Interviewer: The starting design is an antibody Fv against a Paenibacillus anti-anti-sigma factor.

Target: MTKPNADQNPFTIINEQQDGIQIFRLTGTVGYGNVQQAKTVLREQQIKARYYVFDLLELAWIDSTGLGMLISFAKEVRTDRPNVAIAAGGELRELLEMAKLDLVFPLYSTAAEAVNGANTDEGDRPLPLDKY

Starting design: VH: EVKLVESGGGLVQPGGSLKLSCATSGFTFSDGSMYWVRQNSEKRLEWVAFISFGSNLKFYADIVKGRFTISRDNAKNTLYLQMSRLKSEDTAMYYCTRLEFDIIENSSVPMYFPDWGQGTLVTVSA VL: DIQMTQTTSSLSASLGDRVTISCRASQDILKSLNWYQQKPDGTVKLLIFYTDRLESGVPSRFSGSGSGTDYSLTISNLEQEDIATYFCQQIIFILATFGGGTKLEIL

Predicted complex (target, then binder):
Amino acid sequence: MTKPNADQNPFTIINEQQDGIQIFRLTGTVGYGNVQQAKTVLREQQIKARYYVFDLLELAWIDSTGLGMLISFAKEVRTDRPNVAIAAGGELRELLEMAKLDLVFPLYSTAAEAVNGANTDEGDRPLPLDKY
Amino acid sequence: EVKLVESGGGLVQPGGSLKLSCATSGFTFSDGSMYWVRQNSEKRLEWVAFISFGSNLKFYADIVKGRFTISRDNAKNTLYLQMSRLKSEDTAMYYCTRLEFDIIENSSVPMYFPDWGQGTLVTVSA
Amino acid sequence: DIQMTQTTSSLSASLGDRVTISCRASQDILKSLNWYQQKPDGTVKLLIFYTDRLESGVPSRFSGSGSGTDYSLTISNLEQEDIATYFCQQIIFILATFGGGTKLEIL
């Protein structure tokens, strides 16, 4: 299987808002060829929210520059407590864990679980981050 | 001390097959994602194949795709490269390397190869 | 694909010299640039990652700089053990592309 070329597979970012939580649902490819464009779209869509969720369940591909985009977003919106989580599964979740993003973000299997985590103390202890 | 030891290289005719092994120690192999990288006779280094720690992600350089298969046995702490339909341009020193990710200032995800084996030589010659 | 070019294939210098090895990318690589040292026996070691971050155990006489498409490795106070071939490398997962190498020799 050949990795997708970001220039050949554009991205889509659709945002939703629920109970003070902004959810970004990403699809397509986010990587070297389009990450600056993706950053611009995120900045334009961003609102002041108490919590942010990146729903990556339909995302086809992300490279290290796209992962850097997620980290930069979290740094920009950071508060005194964790306020950004990721929903991802399958191969993409393994990519995130390989890159140690599970130490930066709570990871959930679905966006609904991520939203539920934002409403409880579990949002402060992502698996397996509480072991560090 | 991290150690990576490649083996299984040798002389093979075009169209032949070889299986390379990389025995590892000094780190938790089941947490490590791995590459094969080769150095040809012109001394150019090029990546060959990638496998994630859990084997759910496997990628190949275009020039070897369909001919090479990367695999791992986490119980034996060993990485493999099955090479088939070998060509003269596959002649190279084959290294296994460990991929590391790092998060610098919570703003980027640098990647690099902190550990390399000594290599195993594959010669494809008629 | 991103190509990495080291236009100087061989460089000669004297002990104690300061040398600079250049590396150029065909496109902006966002500082995702590493340097490796390959000794004459074939041993490869990481020196610098992410343009200017020194790997643990590497002498401070090694330094890196650059941005965009242009990067360099500087070796201050050249020592005998620095006889090696130096490779630059970009990696934006999964693609890892190396320069052609610069062989450093002592006069």
């Amino acid at each position: 299987m050949t990795k997708p070329n970001a220039d050949q597979n554009p991205f889509t970012i659709i945002n939703e808002q629920q109970d003070g939580i902004q959810i970004f649902r990403l699809t397509g490819t986010v990587g070297y060829g389009n990450v600056q464009q993706a950053k611009t779209v995120l900045r334009e869509q961003q609102i002041k929210a108490r919590y942010y969720v990146f729903d990556l369940l339909e995302l086809a591909w992300i490279d290290s520059t796209g992962l850097g985009m997620l980290i930069s977003f979290a740094k920009e919106v950071r508060t005194d407590r964790p306020n950004v989580a990721i929903a991802a599964g399958g191969e993409l979740r393994e990519l995130l864990e390989m890159a140690k993003l599970d130490l930066v973000f709570p990871l959930y299997s679905t966006a609904a679980e991520a939203v539920n985590g934002a409403n409880t103390d579990e949002g402060d202890r992502p698996l397996p981050l509480d072991k560090y | 001390e991290v150690k990576l030891v490649e083996s299984g290289g040798g002389l093979v005719q075009p169209g032949g097959s070889l299986k390379l092994s990389c025995a590892t120690s000094g780190f938790t192999f089941s947490d490590g994602s791995m590459y094969w990288v080769r150095q040809n006779s012109e001394k150019r280094l090029e990546w060959v194949a990638f496998i994630s720690f859990g084997s759910n992600l496997k990628f190949y350089a275009d020039i070897v795709k369909g001919r090479f298969t990367i695999s791992r046995d986490n119980a034996k702490n060993t990485l493999y490269l099955q090479m088939s339909r070998l060509k003269s341009e596959d002649t190279a020193m084959y290294y296994c390397t460990r991929l590391e990710f790092d998060i610098i200032e919570n703003s980027s995800v640098p990647m690099y190869f902190p550990d390399w084996g000594q290599g195993t030589l594959v010669t494809v010659s008629a | 694909d991103i190509q990495m070019t080291q236009t100087t294939s061989s460089l000669s210098a004297s002990l104690g010299d300061r040398v600079t090895i250049s590396c150029r990318a065909s496109q902006d690589i966002l500082k995702s640039l590493n340097w490796y040292q390959q000794k004459p026996d074939g041993t490869v070691k990481l020196l610098i990652f992410y343009t200017d971050r020194l790997e643990s155990g590497v002498p401070s006489r090694f330094s890196g700089s650059g941005s965009g498409t242009d990067y360099s490795l500087t070796i201050s106070n050249l020592e005998q053990e620095d006889i090696a071939t130096y490779f630059c490398q970009q990696i934006i997962f999964i693609l890892a592309t190396f320069g052609g190498g610069t062989k450093l020799e002592i006069l």

How does it sit?

Designer: Every structure and binding effect here is computed, not measured. HC and LC mark the binder's heavy and light chains, each numbered sequentially; residues without either label are the target's. The HC loops cover the helix bearing Glu94, Leu95 and Met98 and reach Leu67 and Ile71. The LC gathers around Tyr32, with LC Phe93 against Trp61. This design is our reference until a mutant improves on it.

Interviewer: If the reference acquires LC I91T/I92D, which way does binding move?

Designer: Downward, most likely. LC Thr91 gains a backbone hydrogen bond with Tyr32, and LC Asp92 pairs with Lys3. But the isoleucine's packing on Asp63 and Thr65 disappears, and the new carboxylate may be repelled by Asp63.

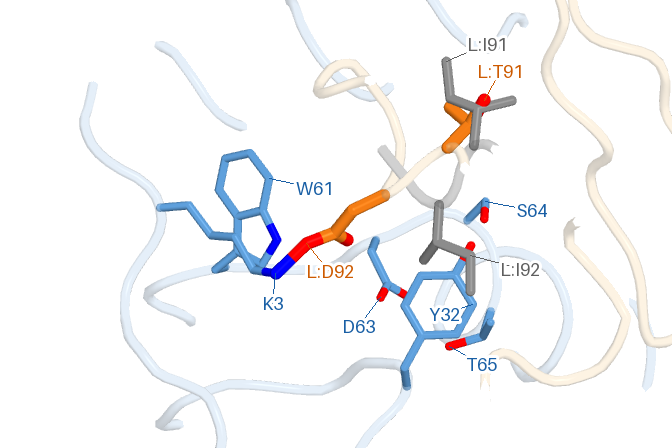
LC I91T/I92D near Lys3, Tyr32 and Asp63, with old side chains gray, new ones orange and target residues blue. Dashes in these pictures mark polar contacts in a single prediction; the text follows the consensus of the predictions, so the two can differ.

Interviewer: What's the likely effect of HC S33T/N56D with LC I29L?

Designer: Likely a large loss in binding. HC Asn56 hydrogen-bonds to Glu94; aspartate loses those bonds and sets acid beside acid, a plausible cause. HC Thr33 still meets Met98, while LC Leu29 has no lasting contact.

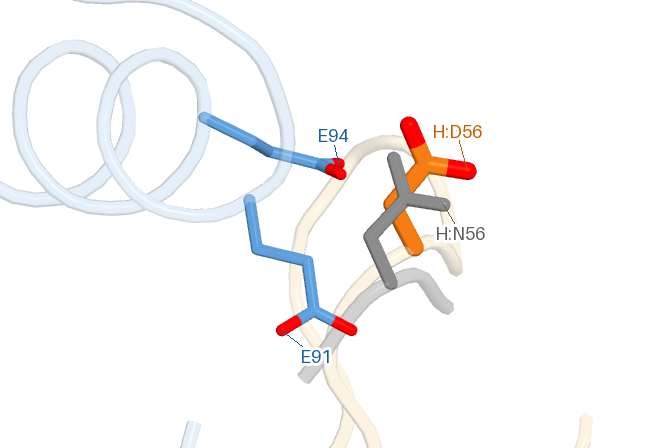
HC N56D beside Glu91 and Glu94.

Interviewer: True or false: HC S33N/G54K strengthens binding.

Designer: True, as predicted, and this becomes the reference. HC Lys54 keeps the glycine's backbone bond to Glu94, rests against that residue and adds a salt bridge to Glu97. Positive charge should suit this acidic patch, though HC Asn33, still on Met98, may contribute.

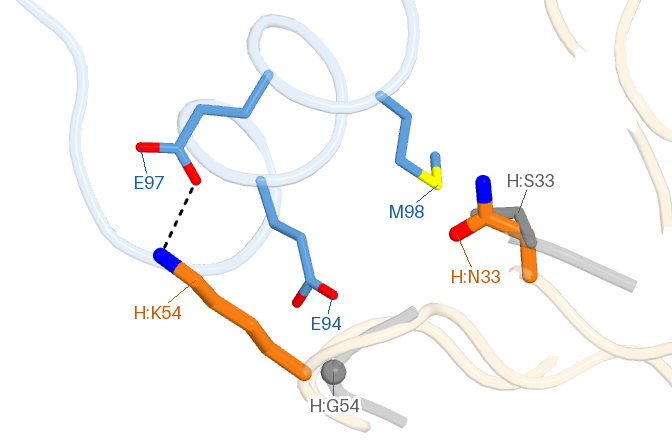
HC S33N/G54K with Glu94, Glu97 and Met98.

Interviewer: Is HC S107F with LC L95R expected to enhance or reduce affinity?

Designer: Expected to reduce it sharply. HC Phe107 lies against Ile71, Ser72 and Lys75, where serine only grazed the surface. However, LC Arg95 loses the leucine's contact with Lys3, perhaps through charge repulsion, and HC Asn56 loses its backbone bond to Glu94.

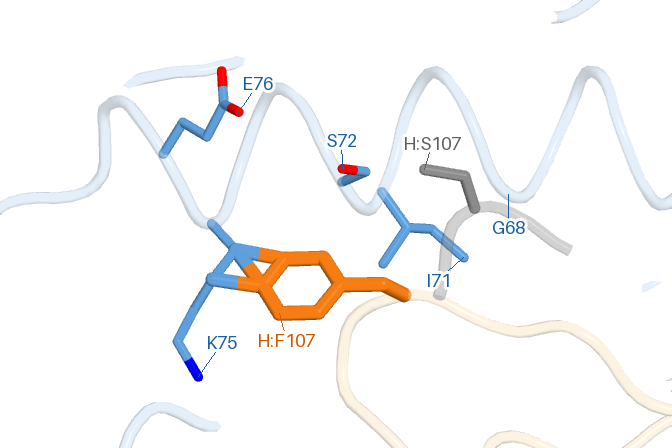
HC S107F near Ile71, Ser72 and Lys75, with the old binder laid onto the new pose.

Interviewer: Is binding worse or better with HC N33L/L57V?

Designer: Far worse, by prediction. In the reference both positions touch Met98, and HC Leu57 also reaches Glu91 and Leu95. The mutant cannot be placed reliably, so a disturbed fit around Met98 is only a guess.

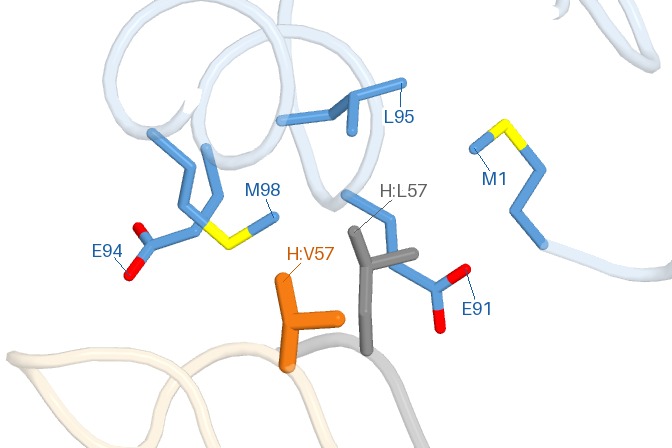
HC L57V near Glu91, Leu95 and Met98.

Interviewer: Does the mutant with HC F59V and LC F93Y bind less or more avidly?

Designer: Much less avidly, the prediction says. Both phenylalanines lean on Trp61 in the reference. Removing one ring and adding a hydroxyl to the other could spoil that packing, but there is no dependable structure to show it.

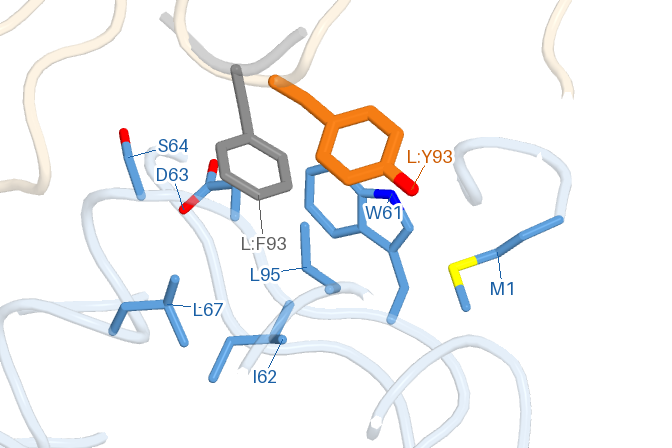
LC F93Y among Trp61, Asp63, Leu67 and Leu95.

Interviewer: Suppose the reference acquires HC S52G/N56I/L57I. Where does binding go?

Designer: Upward, most likely, and all three carry forward. Side-chain hydrogen bonds to Glu94 are lost, but both isoleucines pack against Glu91 and Glu94 and make backbone bonds to the latter. Covering the glutamates' carbon stems may outweigh the lost polar contacts.

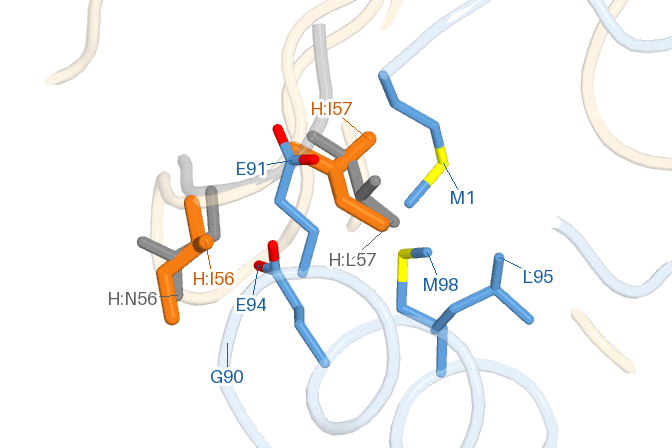
HC N56I/L57I along Glu91, Glu94 and Leu95.

Interviewer: What's the likely effect of HC G52N with LC F93Y?

Designer: Likely a steep loss, with no trustworthy pose. Asparagine might crowd the spot where HC Gly52 skims Glu94 and Met98. LC Tyr93 now appears in two large losses, which suggests a poor fit beside Trp61, though neither mutant isolates it.

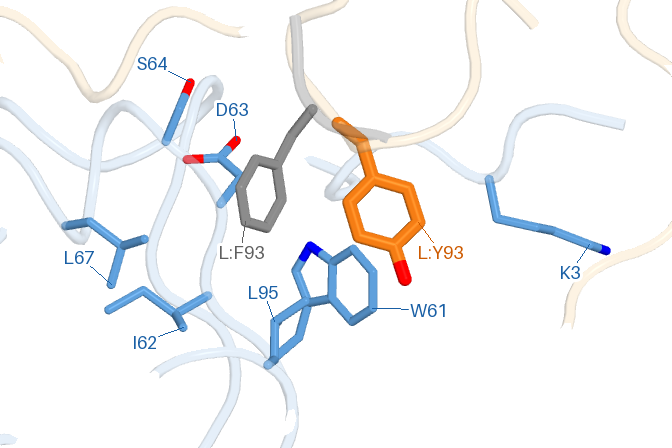
LC F93Y near Trp61, Ile62, Asp63 and Ser64.

Interviewer: True or false: HC F50G/S108Q strengthens binding.

Designer: False; predicted binding weakens. Glycine removes the HC Phe50 ring from Met98, and HC Phe59 loses Met1 and Trp61. HC Gln108 stays as peripheral as the serine, so lost hydrophobic packing is the likelier explanation.

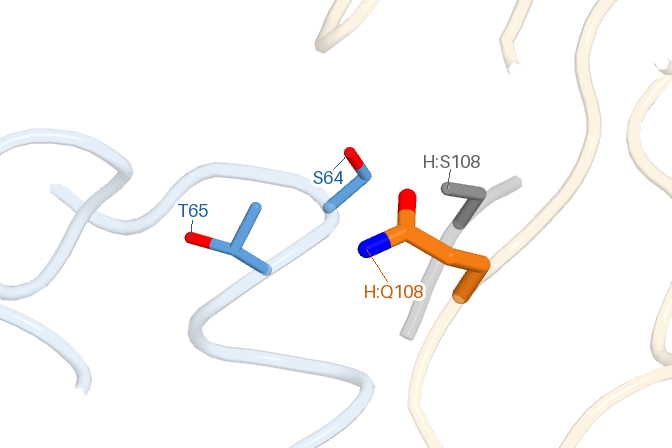
HC S108Q beside Ser64 and Thr65.

Interviewer: Should HC D102K with LC F93N enhance or reduce affinity?

Designer: It is expected to enhance it, and both join the reference. LC Asn93 trades broad aromatic packing for hydrogen bonds to Trp61 and the Pro4 backbone, suggesting that a compact polar group suits this site. HC Ile57 now reaches Trp61, and HC Phe101 reaches Leu95. HC position 102 makes no stable contact either way, though its charge could matter.

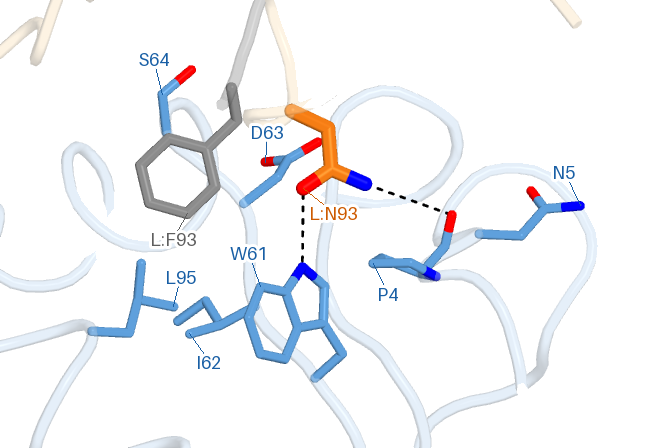
LC F93N with Pro4, Trp61 and Asp63.

Interviewer: Is binding worse or better with LC L30F/I92V?

Designer: Neither; it is predicted to be about the same, so the reference stays. Both positions keep Tyr32, and LC Val92 still bonds to Ser64. Contact with Thr65 passes from LC position 92 to LC Phe30, apparently an even exchange.

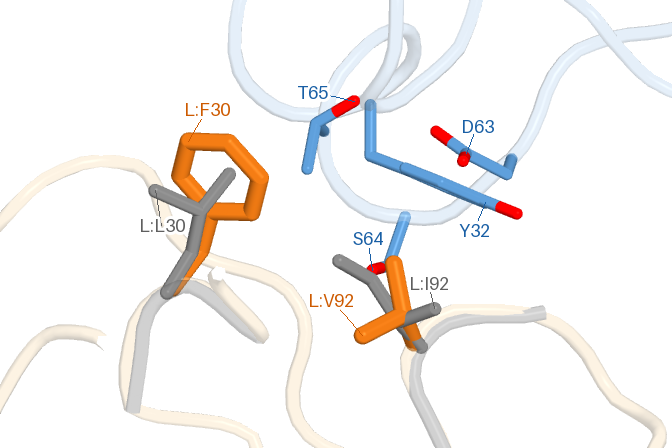
LC L30F/I92V around Tyr32, Ser64 and Thr65.

Interviewer: Does the HC N33D/F53L/S107D mutant bind less or more avidly?

Designer: Less avidly, as modelled. HC Asp33 and HC Leu53 both retain Met98, but the leucine lacks the phenylalanine's hold on Glu94 and Glu97. The salt bridge from HC Glu100 to Lys100 also goes. HC Asp107 gains a hydrogen bond to Ser72 while leaving Ile71, seemingly too little compensation.

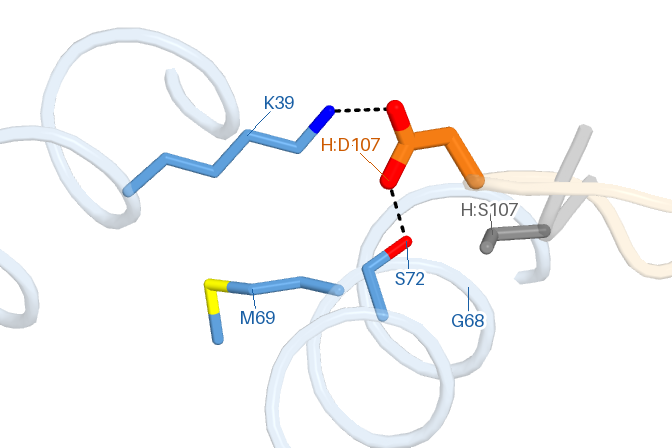
HC S107D near Gly68 and Ser72, with the old binder laid onto the new pose.

Interviewer: If the reference takes HC I104L and LC I92V, which way does binding move?

Designer: Probably nowhere, and neither is kept. HC position 104 remains at the fringe. LC Val92 preserves the Tyr32 and Ser64 contacts while LC Leu30 picks up Thr65, so the smaller branched side chain again seems tolerated.

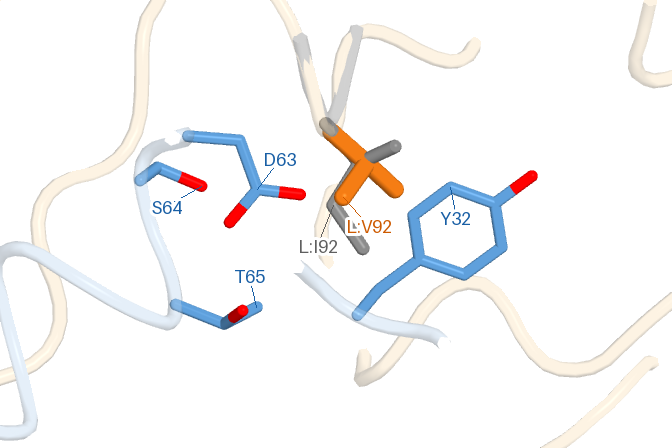
LC I92V beside Tyr32, Ser64 and Thr65.

Interviewer: What's the likely effect of HC I56H/K58I/E105W?

Designer: Likely a loss. HC His56 gives up the isoleucine's packing on Gly90 and Glu91, while HC position 58 hardly engages either way. HC Trp105 reaches Ile71, Lys75 and Leu129, but the backbone bond to Lys75 goes and HC Ser107 leaves Ile71 and Ser72. The added bulk may displace useful contacts.

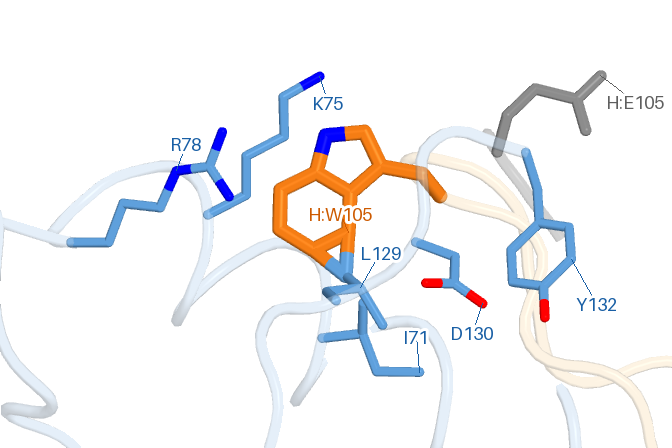
HC E105W near Ile71, Lys75 and Leu129.

Interviewer: True or false: HC I56E with LC N93G strengthens binding.

Designer: False; computed binding is much weaker. HC Glu56 loses Gly90 and Glu91 and brings negative charge to an acidic surface. LC Gly93 forfeits the hydrogen bonds to Pro4 and Trp61. Either could account for the drop.

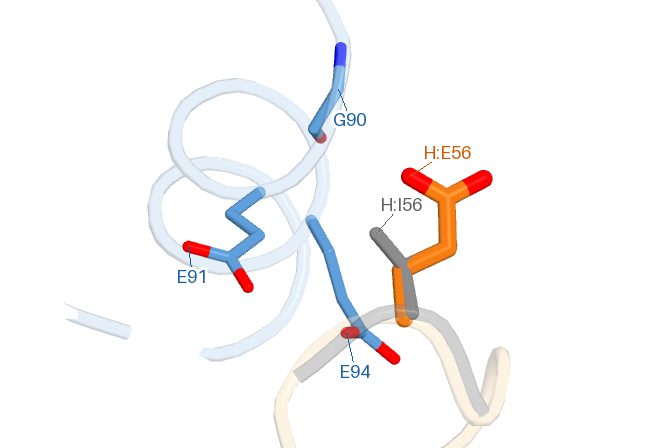
HC I56E beside Gly90, Glu91 and Glu94.

Interviewer: Is HC F101L with LC D28E expected to enhance or reduce affinity?

Designer: Expected to do neither, so the reference stands. HC Leu101 keeps Met98 and Ala99, which may suffice, although Leu95 packing and both polar links to Lys100 disappear. LC Glu28, like the aspartate, only brushes Tyr32.

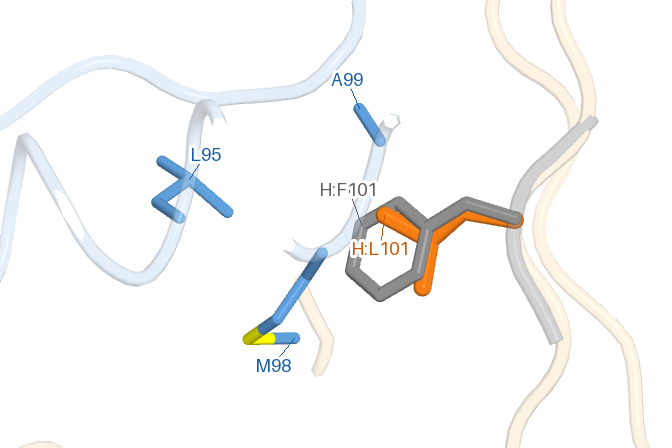
HC F101L with Leu95, Met98 and Ala99.

Interviewer: Is binding worse or better with HC F53Y/E105L?

Designer: Predicted to be worse. HC Tyr53 keeps the ring's contacts and adds a hydrogen bond to Glu97. But HC Leu105 loses the backbone bond to Lys75, and HC Ser107 again leaves Ile71 and Ser72, hinting that HC Glu105 helps seat this loop.

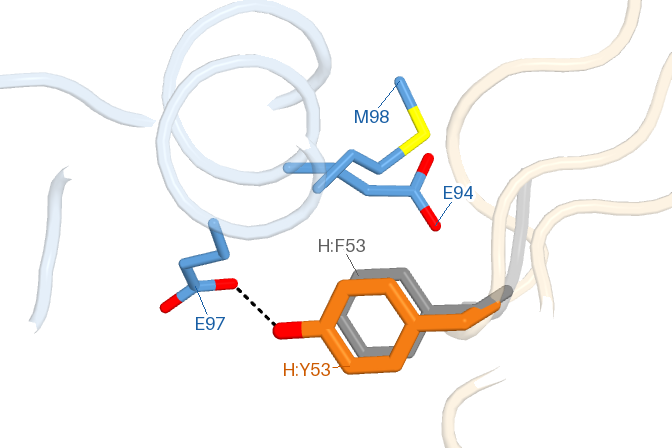
HC F53Y against Glu94, Glu97 and Met98.

Interviewer: Which design comes out best overall?

Designer: The one carrying HC S33N/S52G/G54K/N56I/L57I/D102K and LC F93N. It is predicted to bind far better than the start, with a confidently modelled interface.

Final design: VH: EVKLVESGGGLVQPGGSLKLSCATSGFTFSDGNMYWVRQNSEKRLEWVAFIGFKSIIKFYADIVKGRFTISRDNAKNTLYLQMSRLKSEDTAMYYCTRLEFKIIENSSVPMYFPDWGQGTLVTVSA VL: DIQMTQTTSSLSASLGDRVTISCRASQDILKSLNWYQQKPDGTVKLLIFYTDRLESGVPSRFSGSGSGTDYSLTISNLEQEDIATYFCQQIINILATFGGGTKLEIL

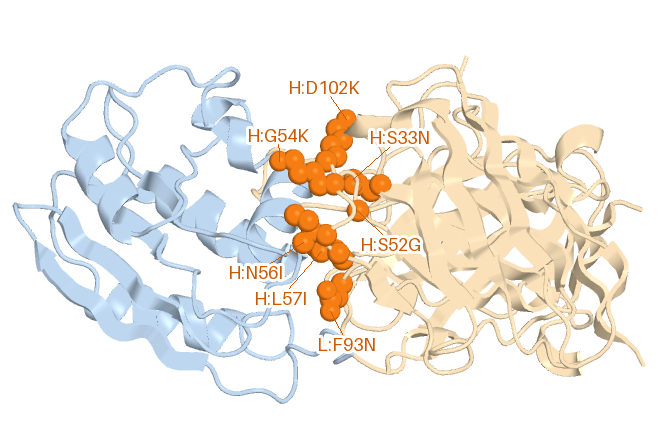
The final complex, with the target pale blue, the binder pale orange and side chains differing from the start as orange spheres.

Interviewer: What does this target want from a binder?

Designer: The predictions favor hydrophobic coverage of the helix from Glu91 to Ala99: rings at HC 50 and 53, isoleucines at HC 56 and 57, and phenylalanine or leucine at HC 101. Backbone hydrogen bonds hold Glu94, and HC Lys54 complements Glu97. Around Trp61 they favor HC Phe59 and the small, polar LC Asn93; beside Tyr32, isoleucine or valine at LC 92; and along Ile71 to Lys75, HC Glu105 and HC Ser107.

They disfavor acids at HC 56 or LC 92, where the target is already acidic, tyrosine or glycine at LC 93, and large hydrophobic side chains at HC 105 or 107. Every mutant combines replacements, so each single-position preference remains an inference.